The site on this DUF6174 domain-containing protein from Deinococcus poses a mixed chemical problem. Exposed hydrophobic side chains lie alongside arginines, acids and glycine-bearing backbone, so a binder has to cover nonpolar surface without stranding polar groups. Nothing here was tested at the bench: the structures and all effects on binding are model predictions.

Target sequence: MRPDFTALKAQLTRACAQWNARRPASYTYDLRQIAAPVLFPETRVTVVGGRVTRTDLLPGQQGDPNPLAAQTIDARFDELFQTLQRQSRAACPDVQVSFDPALGYPTRVYSGMGDGGIADGFGEWSIRNFTPLK

Starting 64-residue minibinder: QVDDVRVDGKLIGIPDLERLSTEQLREAYREIKRIARDEYGDEQDYSVQAWLALIEIQLRRNAR

Computed backbone of the complex, before any changes:
């Protein structure tokens, strides 16, 4: 029932090393994010030279671009390390992670309340359409 | 999960954000930051992040 945090941390460390070895300086990706019960509009993030330069709503999305989307993949790795650390100390941890097999960047992160939760709250974000820019 | 957010002494929820003034939204933002610091120890909790994002969205809308 409890996640194997030793294995998760090793997996994250390997993925981060893979990303650091292969990362493009510039790229786009599309973020989908849920912070239940809120579903943020899908947002395209543009990174140029290691810095977020714009965020845009994907076609067919309404509202405002998700402000939480404005992060580099490097920043998302930092956030994910913190999430695993917090979850490892939780009474009822609930965390799932997946990584791109070629570049190592996180493709999906799910985190629950961690408190043995009466509330059915959770956070989840995923990345698709990762596109290097040259 | 973030709860017990107060602005001008009144308990508010996420649906109330669209009715707040810019000044009230800034107070809500500070209150979320305080809750994150004092109750969670960091700002990475998903509910903290959701509140901050929604307040930022509303601040941008009010600036129009």
């Amino acid at each position: 029932m409890r996640p194997d945090f030793t294995a998760l941390k090793a997996q994250l460390t390997r993925a981060c090393a893979q990303w650091n070895a292969r990362r493009p300086a510039s790229y786009t990706y599309d973020l989908r994010q849920i912070a239940a019960p809120v579903l943020f509009p899908e947002t395209r993030v543009t990174v140029v030279g290691g810095r977020v330069t714009r965020t845009d709503l994907l076609p067919g999305q309404q509202g405002d671009p998700n402000p939480l989307a404005a992060q580099t993949i490097d920043a998302r790795f930092d956030e994910l390390f913190q999430t695993l650390q917090r979850q490892s100390r939780a009474a009822c941890p609930d965390v799932q992670v997946s990584f791109d097999p070629a570049l190592g960047y996180p493709t999906r992160v799910y985190s629950g309340m961690g408190d043995g939760g009466i509330a059915d709250g959770f956070g989840e974000w995923s990345i698709r359409n990762f596109t290097p820019l040259k | 999960q973030v709860d017990d957010v107060r602005v001008d002494g009144k308990l508010i929820g996420i649906p109330d954000l669209e009715r707040l003034s810019t000044e009230q939204l800034r107070e809500a933002y500070r209150e979320i930051k305080r809750i994150a610091r004092d109750e969670y120890g960091d700002e990475q909790d998903y509910s903290v992040q959701a509140w901050l994002a929604l307040i930022e969205i509303q601040l941008r809308r009010n600036a129009r």

Mutations always refer to the binder, and each trial was built on and compared with the incumbent, the best design up to that point.

## Trial 1: Q1E

The binder's N-terminal Q1 only grazed target M113. The model suggested that Q1E left affinity about where it was. The glutamate brushed target M113 and G121, probably too peripherally for its charge to matter, and was not kept.

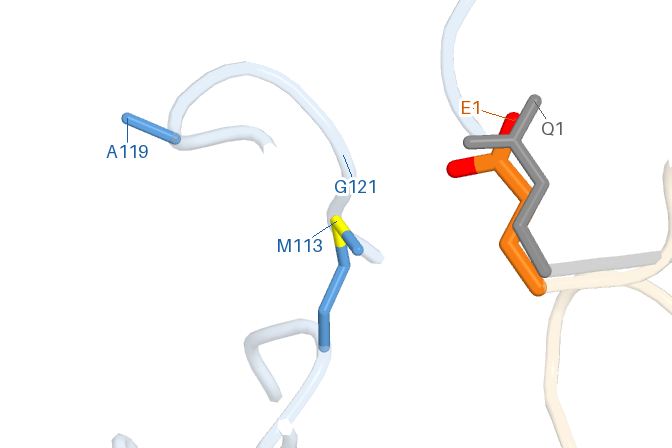
Q1E near target M113, A119 and G121, with the old side chain gray, the new one orange and target residues blue. The close-ups each come from a single predicted structure, whose polar contacts are dashed; only those that persist from model to model count as bonds in the text.

## Trial 2: Y40P+Q44Y

In the loop before helix 3, binder Y40 had no steady contact, while Q44 lay against target E79 and Q82 and made a backbone hydrogen bond to R86. Carrying Y40P+Q44Y, the binder formed a stronger predicted interaction and became the incumbent.

P40 skimmed target Q82, R86 and R89. Y44 still covered E79 and Q82, though without the hydrogen bond, and binder D45 gained packing and a salt bridge with R86. Proline may have stiffened the loop while tyrosine offered a broader face to the target helix, but this trial could not separate them.

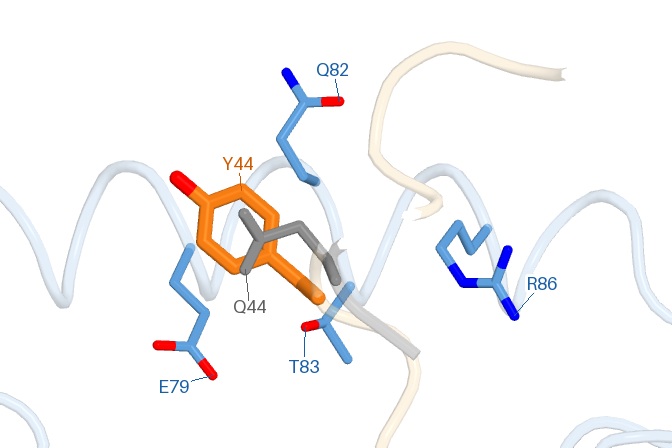
Q44Y beside target E79, Q82, T83 and R86.

## Trial 3: A53N+E56K

On helix 3, binder A53 nestled among target F40, P67 and L68, and E56 rested against P67. The predicted outcome for A53N+E56K was a large loss. The variant could not be placed reliably, leaving no contacts to interpret. A larger, polar residue in alanine's hydrophobic niche was a plausible cause, though the charge reversal could also have hurt.

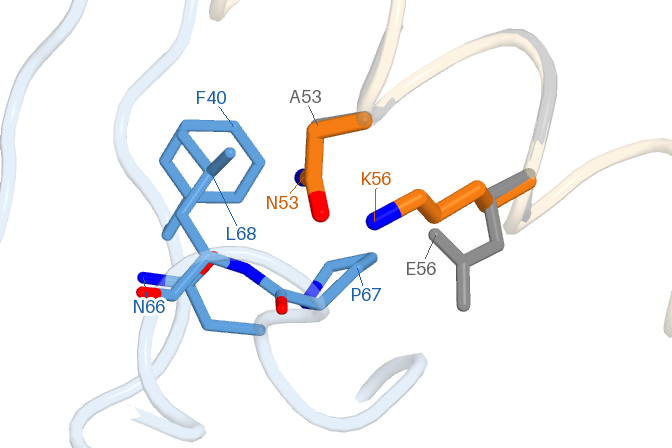
A53N+E56K laid onto the earlier pose, near target F40, N66, P67 and L68.

## Trial 4: D42F+Y46N

Binder loop residue D42 formed a salt bridge with target R86, and Y46, at the start of helix 3, spread over target A35, M113 and G121 through G123. After D42F+Y46N, the binder was expected to show rough parity with the incumbent, which stayed.

F42 leaned on R86, binder E39 picked up a salt bridge to that arginine, and D45 lost its packing there. N46 gave up A35 and M113 but hydrogen-bonded to the target's S111 side chain and the backbone of S111 and G121. Both mutations might have been neutral, or their effects might have cancelled.

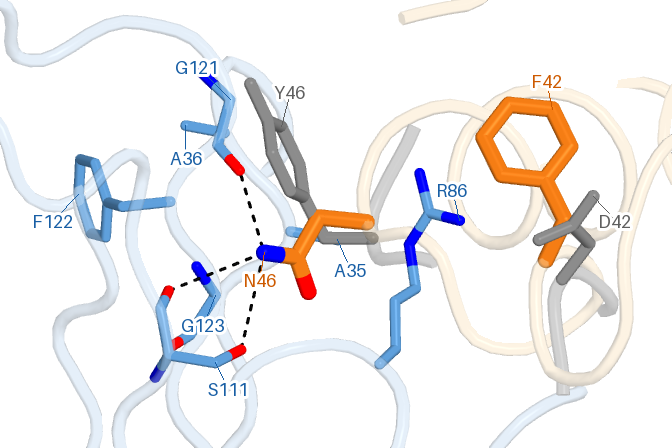
Y46N+D42F with target A35, A36, R86, S111 and G121 through G123.

## Trial 5: Q1M+I57S

The binder's Q1 lightly touched target R86 and M113, and I57 on helix 3 sat against target D64 and P67. The computed affinity of Q1M+I57S came out behind the incumbent's, with no dependable pose. Since position 1 had already tolerated a change, the likelier cause was serine removing nonpolar bulk at 57, although that mutation was not isolated.

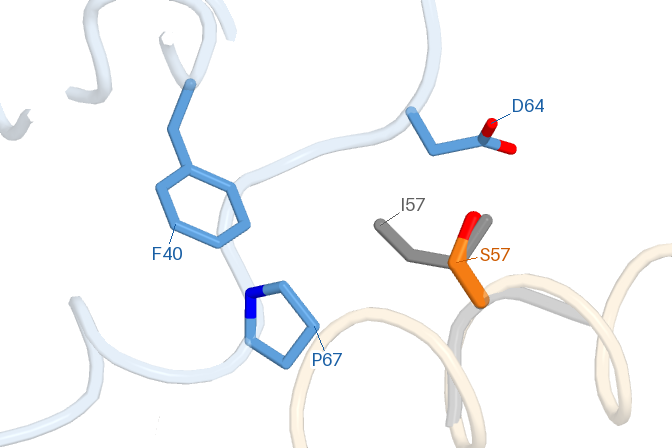
I57S laid onto the earlier pose, near target F40, D64 and P67.

## Trial 6: A53G

The methyl group of binder A53 faced target F40, P67 and L68. The model put the affinity of A53G at about the incumbent's level, so it was not adopted. Glycine only skimmed target N66, P67 and L68. Binder L54 gained contact with F40 and R60 with P67, while Q49 lost L68, so the neighbors seemed to make up for the missing methyl.

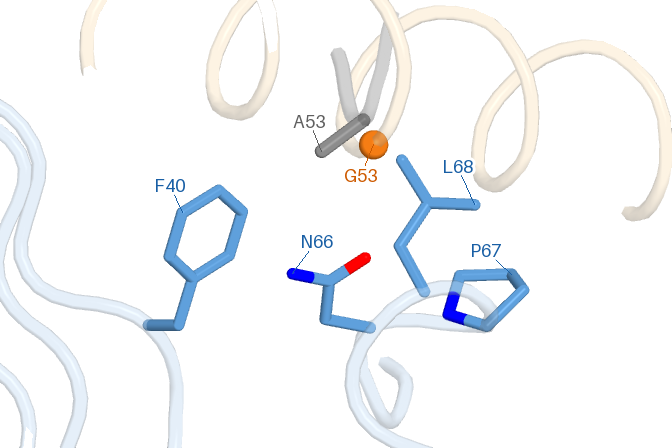
A53G facing target F40, N66, P67 and L68.

## Trial 7: Y46N+A53G

Binder Y46 still covered target A35, M113 and G121 through G123, and A53 still met F40, P67 and L68. With Y46N+A53G, the modelled interaction was stronger than the incumbent's, and both mutations were carried forward.

N46 hydrogen-bonded to the target's S111 side chain and the backbone of S111, G121 and G123, while G53 made only glancing contacts. Binder A50 reached target V38, I57 traded P67 for F40 and P65, and Q49 lost L68. A small amide suits exposed backbone, and the two smaller residues may have let the helix reseat. A53G alone had been neutral, which pointed to Y46N or to the combination.

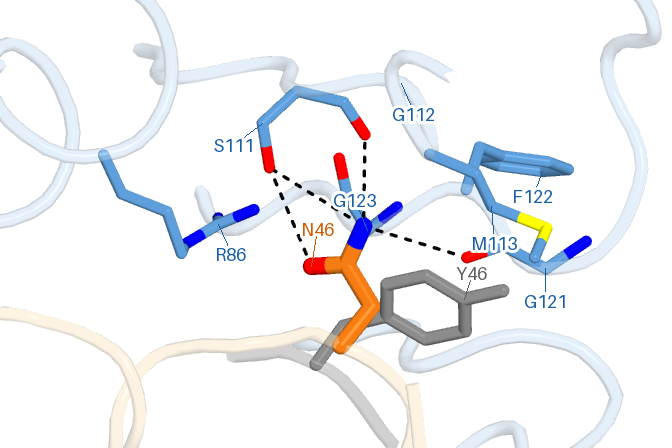
Y46N with target R86, S111 through M113 and G121 through G123.

## Trial 8: D42Y+R61N

Binder D42 now just brushed target R86 and R89, while R61, late in helix 3, lay against target D64 and formed a salt bridge with it. For D42Y+R61N, the prediction was a heavy loss.

Y42 rested on R86, and N61 hardly reached D64. Binder E39 switched its salt bridge from R89 to R86, P40 lost a backbone hydrogen bond to R89, and A50 left V38. New contacts from L52 to target L68 and I57 to P67 evidently did not compensate. Either the broken D64 charge pair or the disturbed loop could have been responsible.

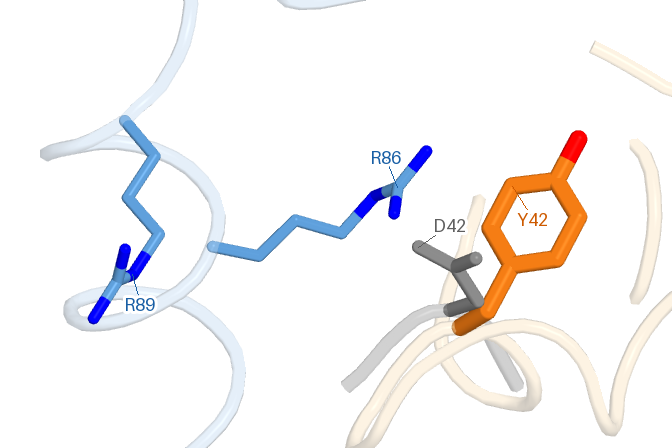
D42Y near target R86 and R89.

## Trial 9: P40H

Binder P40 made a backbone hydrogen bond to target R89. After P40H, the binder was predicted to lose much of its affinity, and no trustworthy pose emerged. Histidine could in principle make the same backbone bond, so proline's contribution was probably its compactness or its hold on the loop's shape.

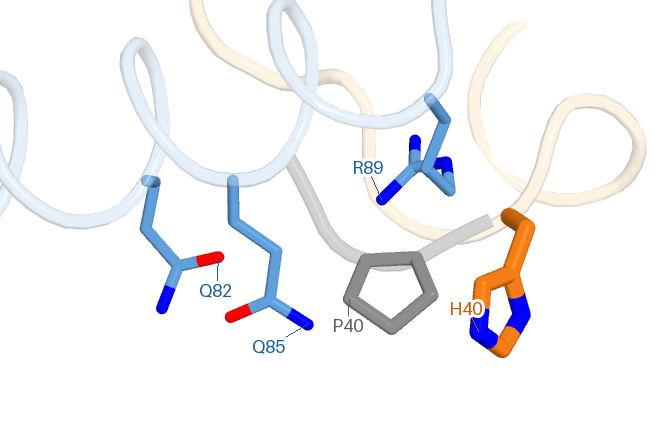
P40H laid onto the earlier pose, near target Q82, Q85 and R89.

## Trial 10: E56L

On helix 3, binder E56 lay against target P67. The predicted affinity of E56L came out ahead, making it the new incumbent. Leucine covered both P67 and L68, and binder I57 regained P67. A hydrophobic side chain likely matched this nonpolar patch better than a carboxylate, which is costly to shield from water.

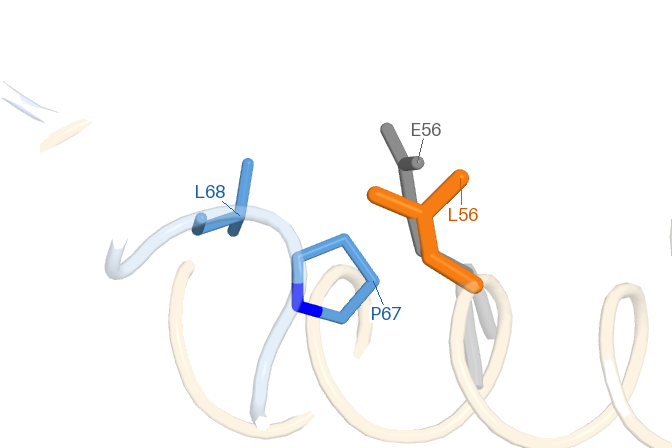
E56L against target P67 and L68.

## Trial 11: D42F+E43D

In the binder loop, D42 grazed target R86 and E43 had no lasting contact. The model suggested that D42F+E43D lowered affinity.

F42 found no steady partner. D43 touched R86 and made a backbone hydrogen bond to it, but binder Y44 lost its own bond to R86, and R61 lost packing against target D64. An unpartnered phenylalanine in place of an acid near arginines looked like a poor trade.

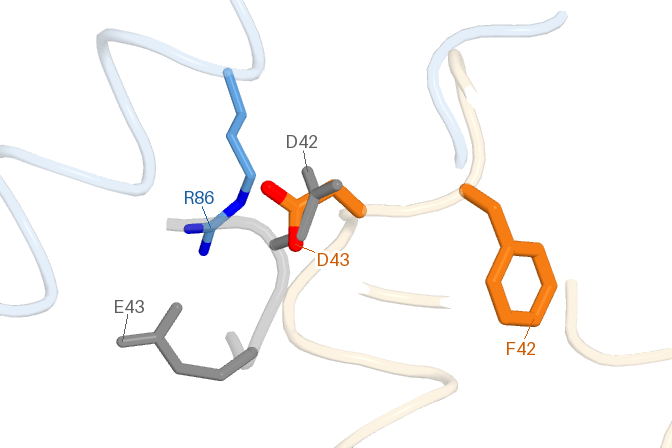
E43D+D42F near target R86, with the old binder laid onto the new pose.

## Trial 12: E43D

Binder E43, with no regular target partner, was shortened by itself. Carrying E43D, the binder roughly matched the incumbent in predicted strength, and the mutation was not kept. D43 also made no steady contact, and Y44 again lost its hydrogen bond to target R86, apparently at little cost. That implicated D42F, alone or in combination, in the previous loss.

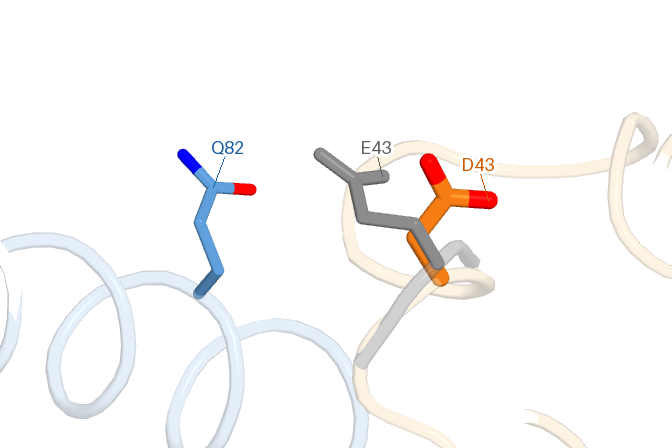
E43D near target Q82.

## Trial 13: I14F

On helix 1, binder I14 only just reached target V38. The computed outcome for I14F was a gain, and it became the incumbent. Phenylalanine settled against target P37 and V38; elsewhere, binder D45 regained packing with R86 and I57 lost P67. The larger ring probably bridged a gap to hydrophobic surface that isoleucine had left mostly uncovered.

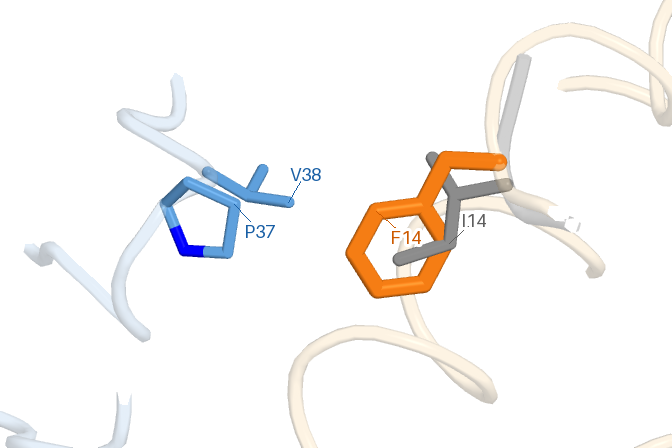
I14F against target P37 and V38.

## Trial 14: D45N+A50I

Binder loop residue D45 lay along target R86 in a salt bridge, and A50 on helix 3 touched target V38. With D45N+A50I, predicted affinity fell sharply, and the model found no convincing placement. Asparagine removed the charge facing R86, and isoleucine may have overfilled alanine's space. Either could have been enough.

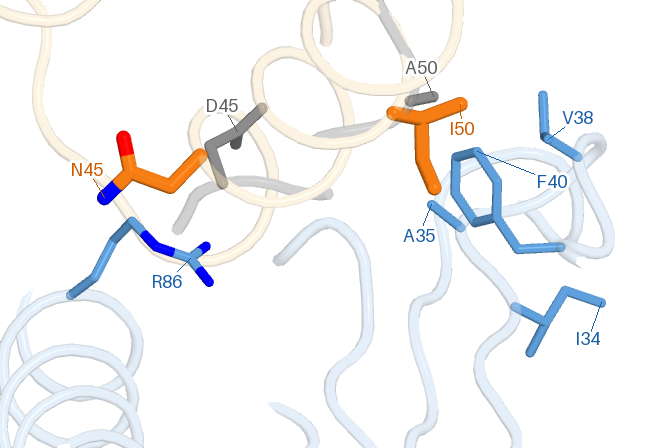
A50I+D45N laid onto the earlier pose, near target I34, A35, V38, F40 and R86.

## Trial 15: P40Y

P40Y restored the starting residue where the binder's proline held a backbone hydrogen bond to target R89. The variant's modelled affinity came out far behind.

The pose shifted, with Y40 lying against target R86. Binder D42 gained contact with Q82, but E39 lost its packing and salt bridge with R89, and G41 lost a backbone hydrogen bond to Q82. Together with P40H, this suggested that proline organized the loop for its neighbors' interactions.

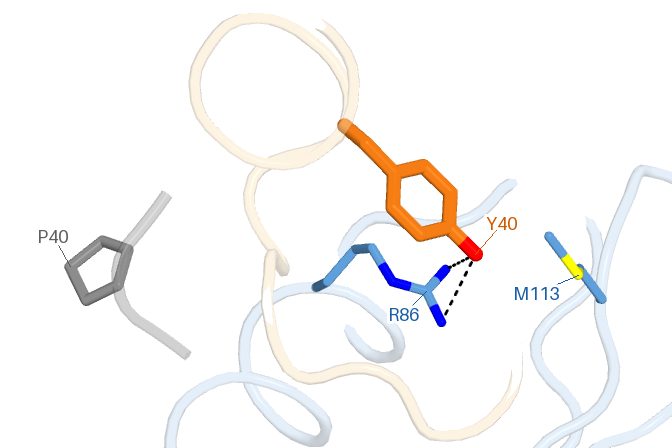
P40Y near target R86 and M113, with the old binder laid onto the new pose.

## Trial 16: L56F+I57L

On helix 3, binder L56 covered target P67 and L68, and I57 fitted against target F40 and D64 through N66. The model left L56F+I57L with much lower affinity and no credible pose. Both replacements were hydrophobic, so shape was the likely problem, whether from the bulkier ring, the altered branching or both.

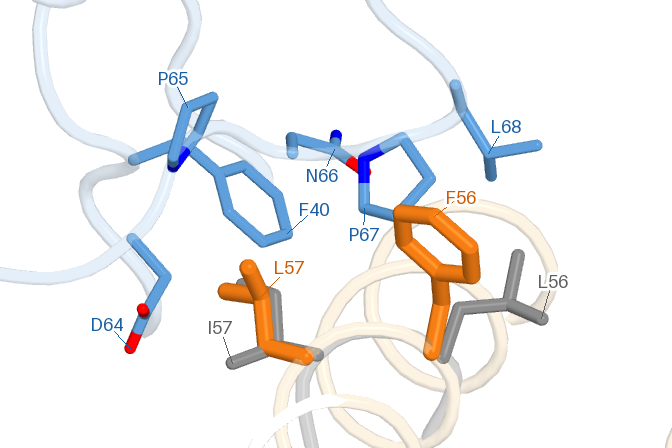
I57L+L56F laid onto the earlier pose, near target F40 and D64 through L68.

## What the target wants

The best design was the incumbent from trial 13, carrying I14F+Y40P+Q44Y+Y46N+A53G+E56L. It was predicted to bind far better than the start, through a confidently modelled interface.

Final sequence: QVDDVRVDGKLIGFPDLERLSTEQLREAYREIKRIARDEPGDEYDNSVQAWLGLILIQLRRNAR

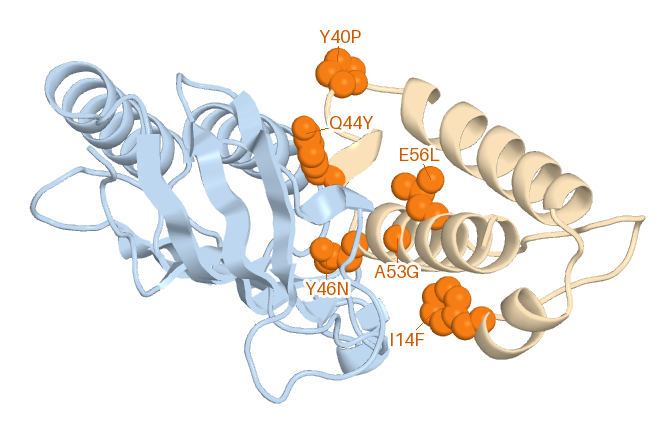
The final complex, with the target pale blue, the binder pale orange and side chains that differ from the start shown as orange spheres.

The predictions favored fitted hydrophobic groups on the target's nonpolar loops: an aromatic at binder 14 for P37 and V38, leucine at 56 for P67 and L68, and isoleucine at 57 for F40 and its surroundings. Between them, they favored small residues at 50 and 53, with G53 accompanying an asparagine at 46 that hydrogen-bonded to target S111 and G121.

Facing the target's Q82, R86 and R89, they favored an acidic loop shaped by proline at 40. In the final model, binder E39 and D42 paired with R89, D45 paired with R86, and Y44 covered E79 and Q82. At the far end of helix 3, binder R61 paired with target D64. Positions 1 and 43 tolerated the conservative changes tried.

The clearest thing to avoid, by these predictions, was replacing P40. They also argued against aromatics at 42, added bulk at 50 or 53, lysine or phenylalanine at 56, serine or leucine at 57, and removing the charges at 45 or 61, though each of those warnings rested on paired mutations.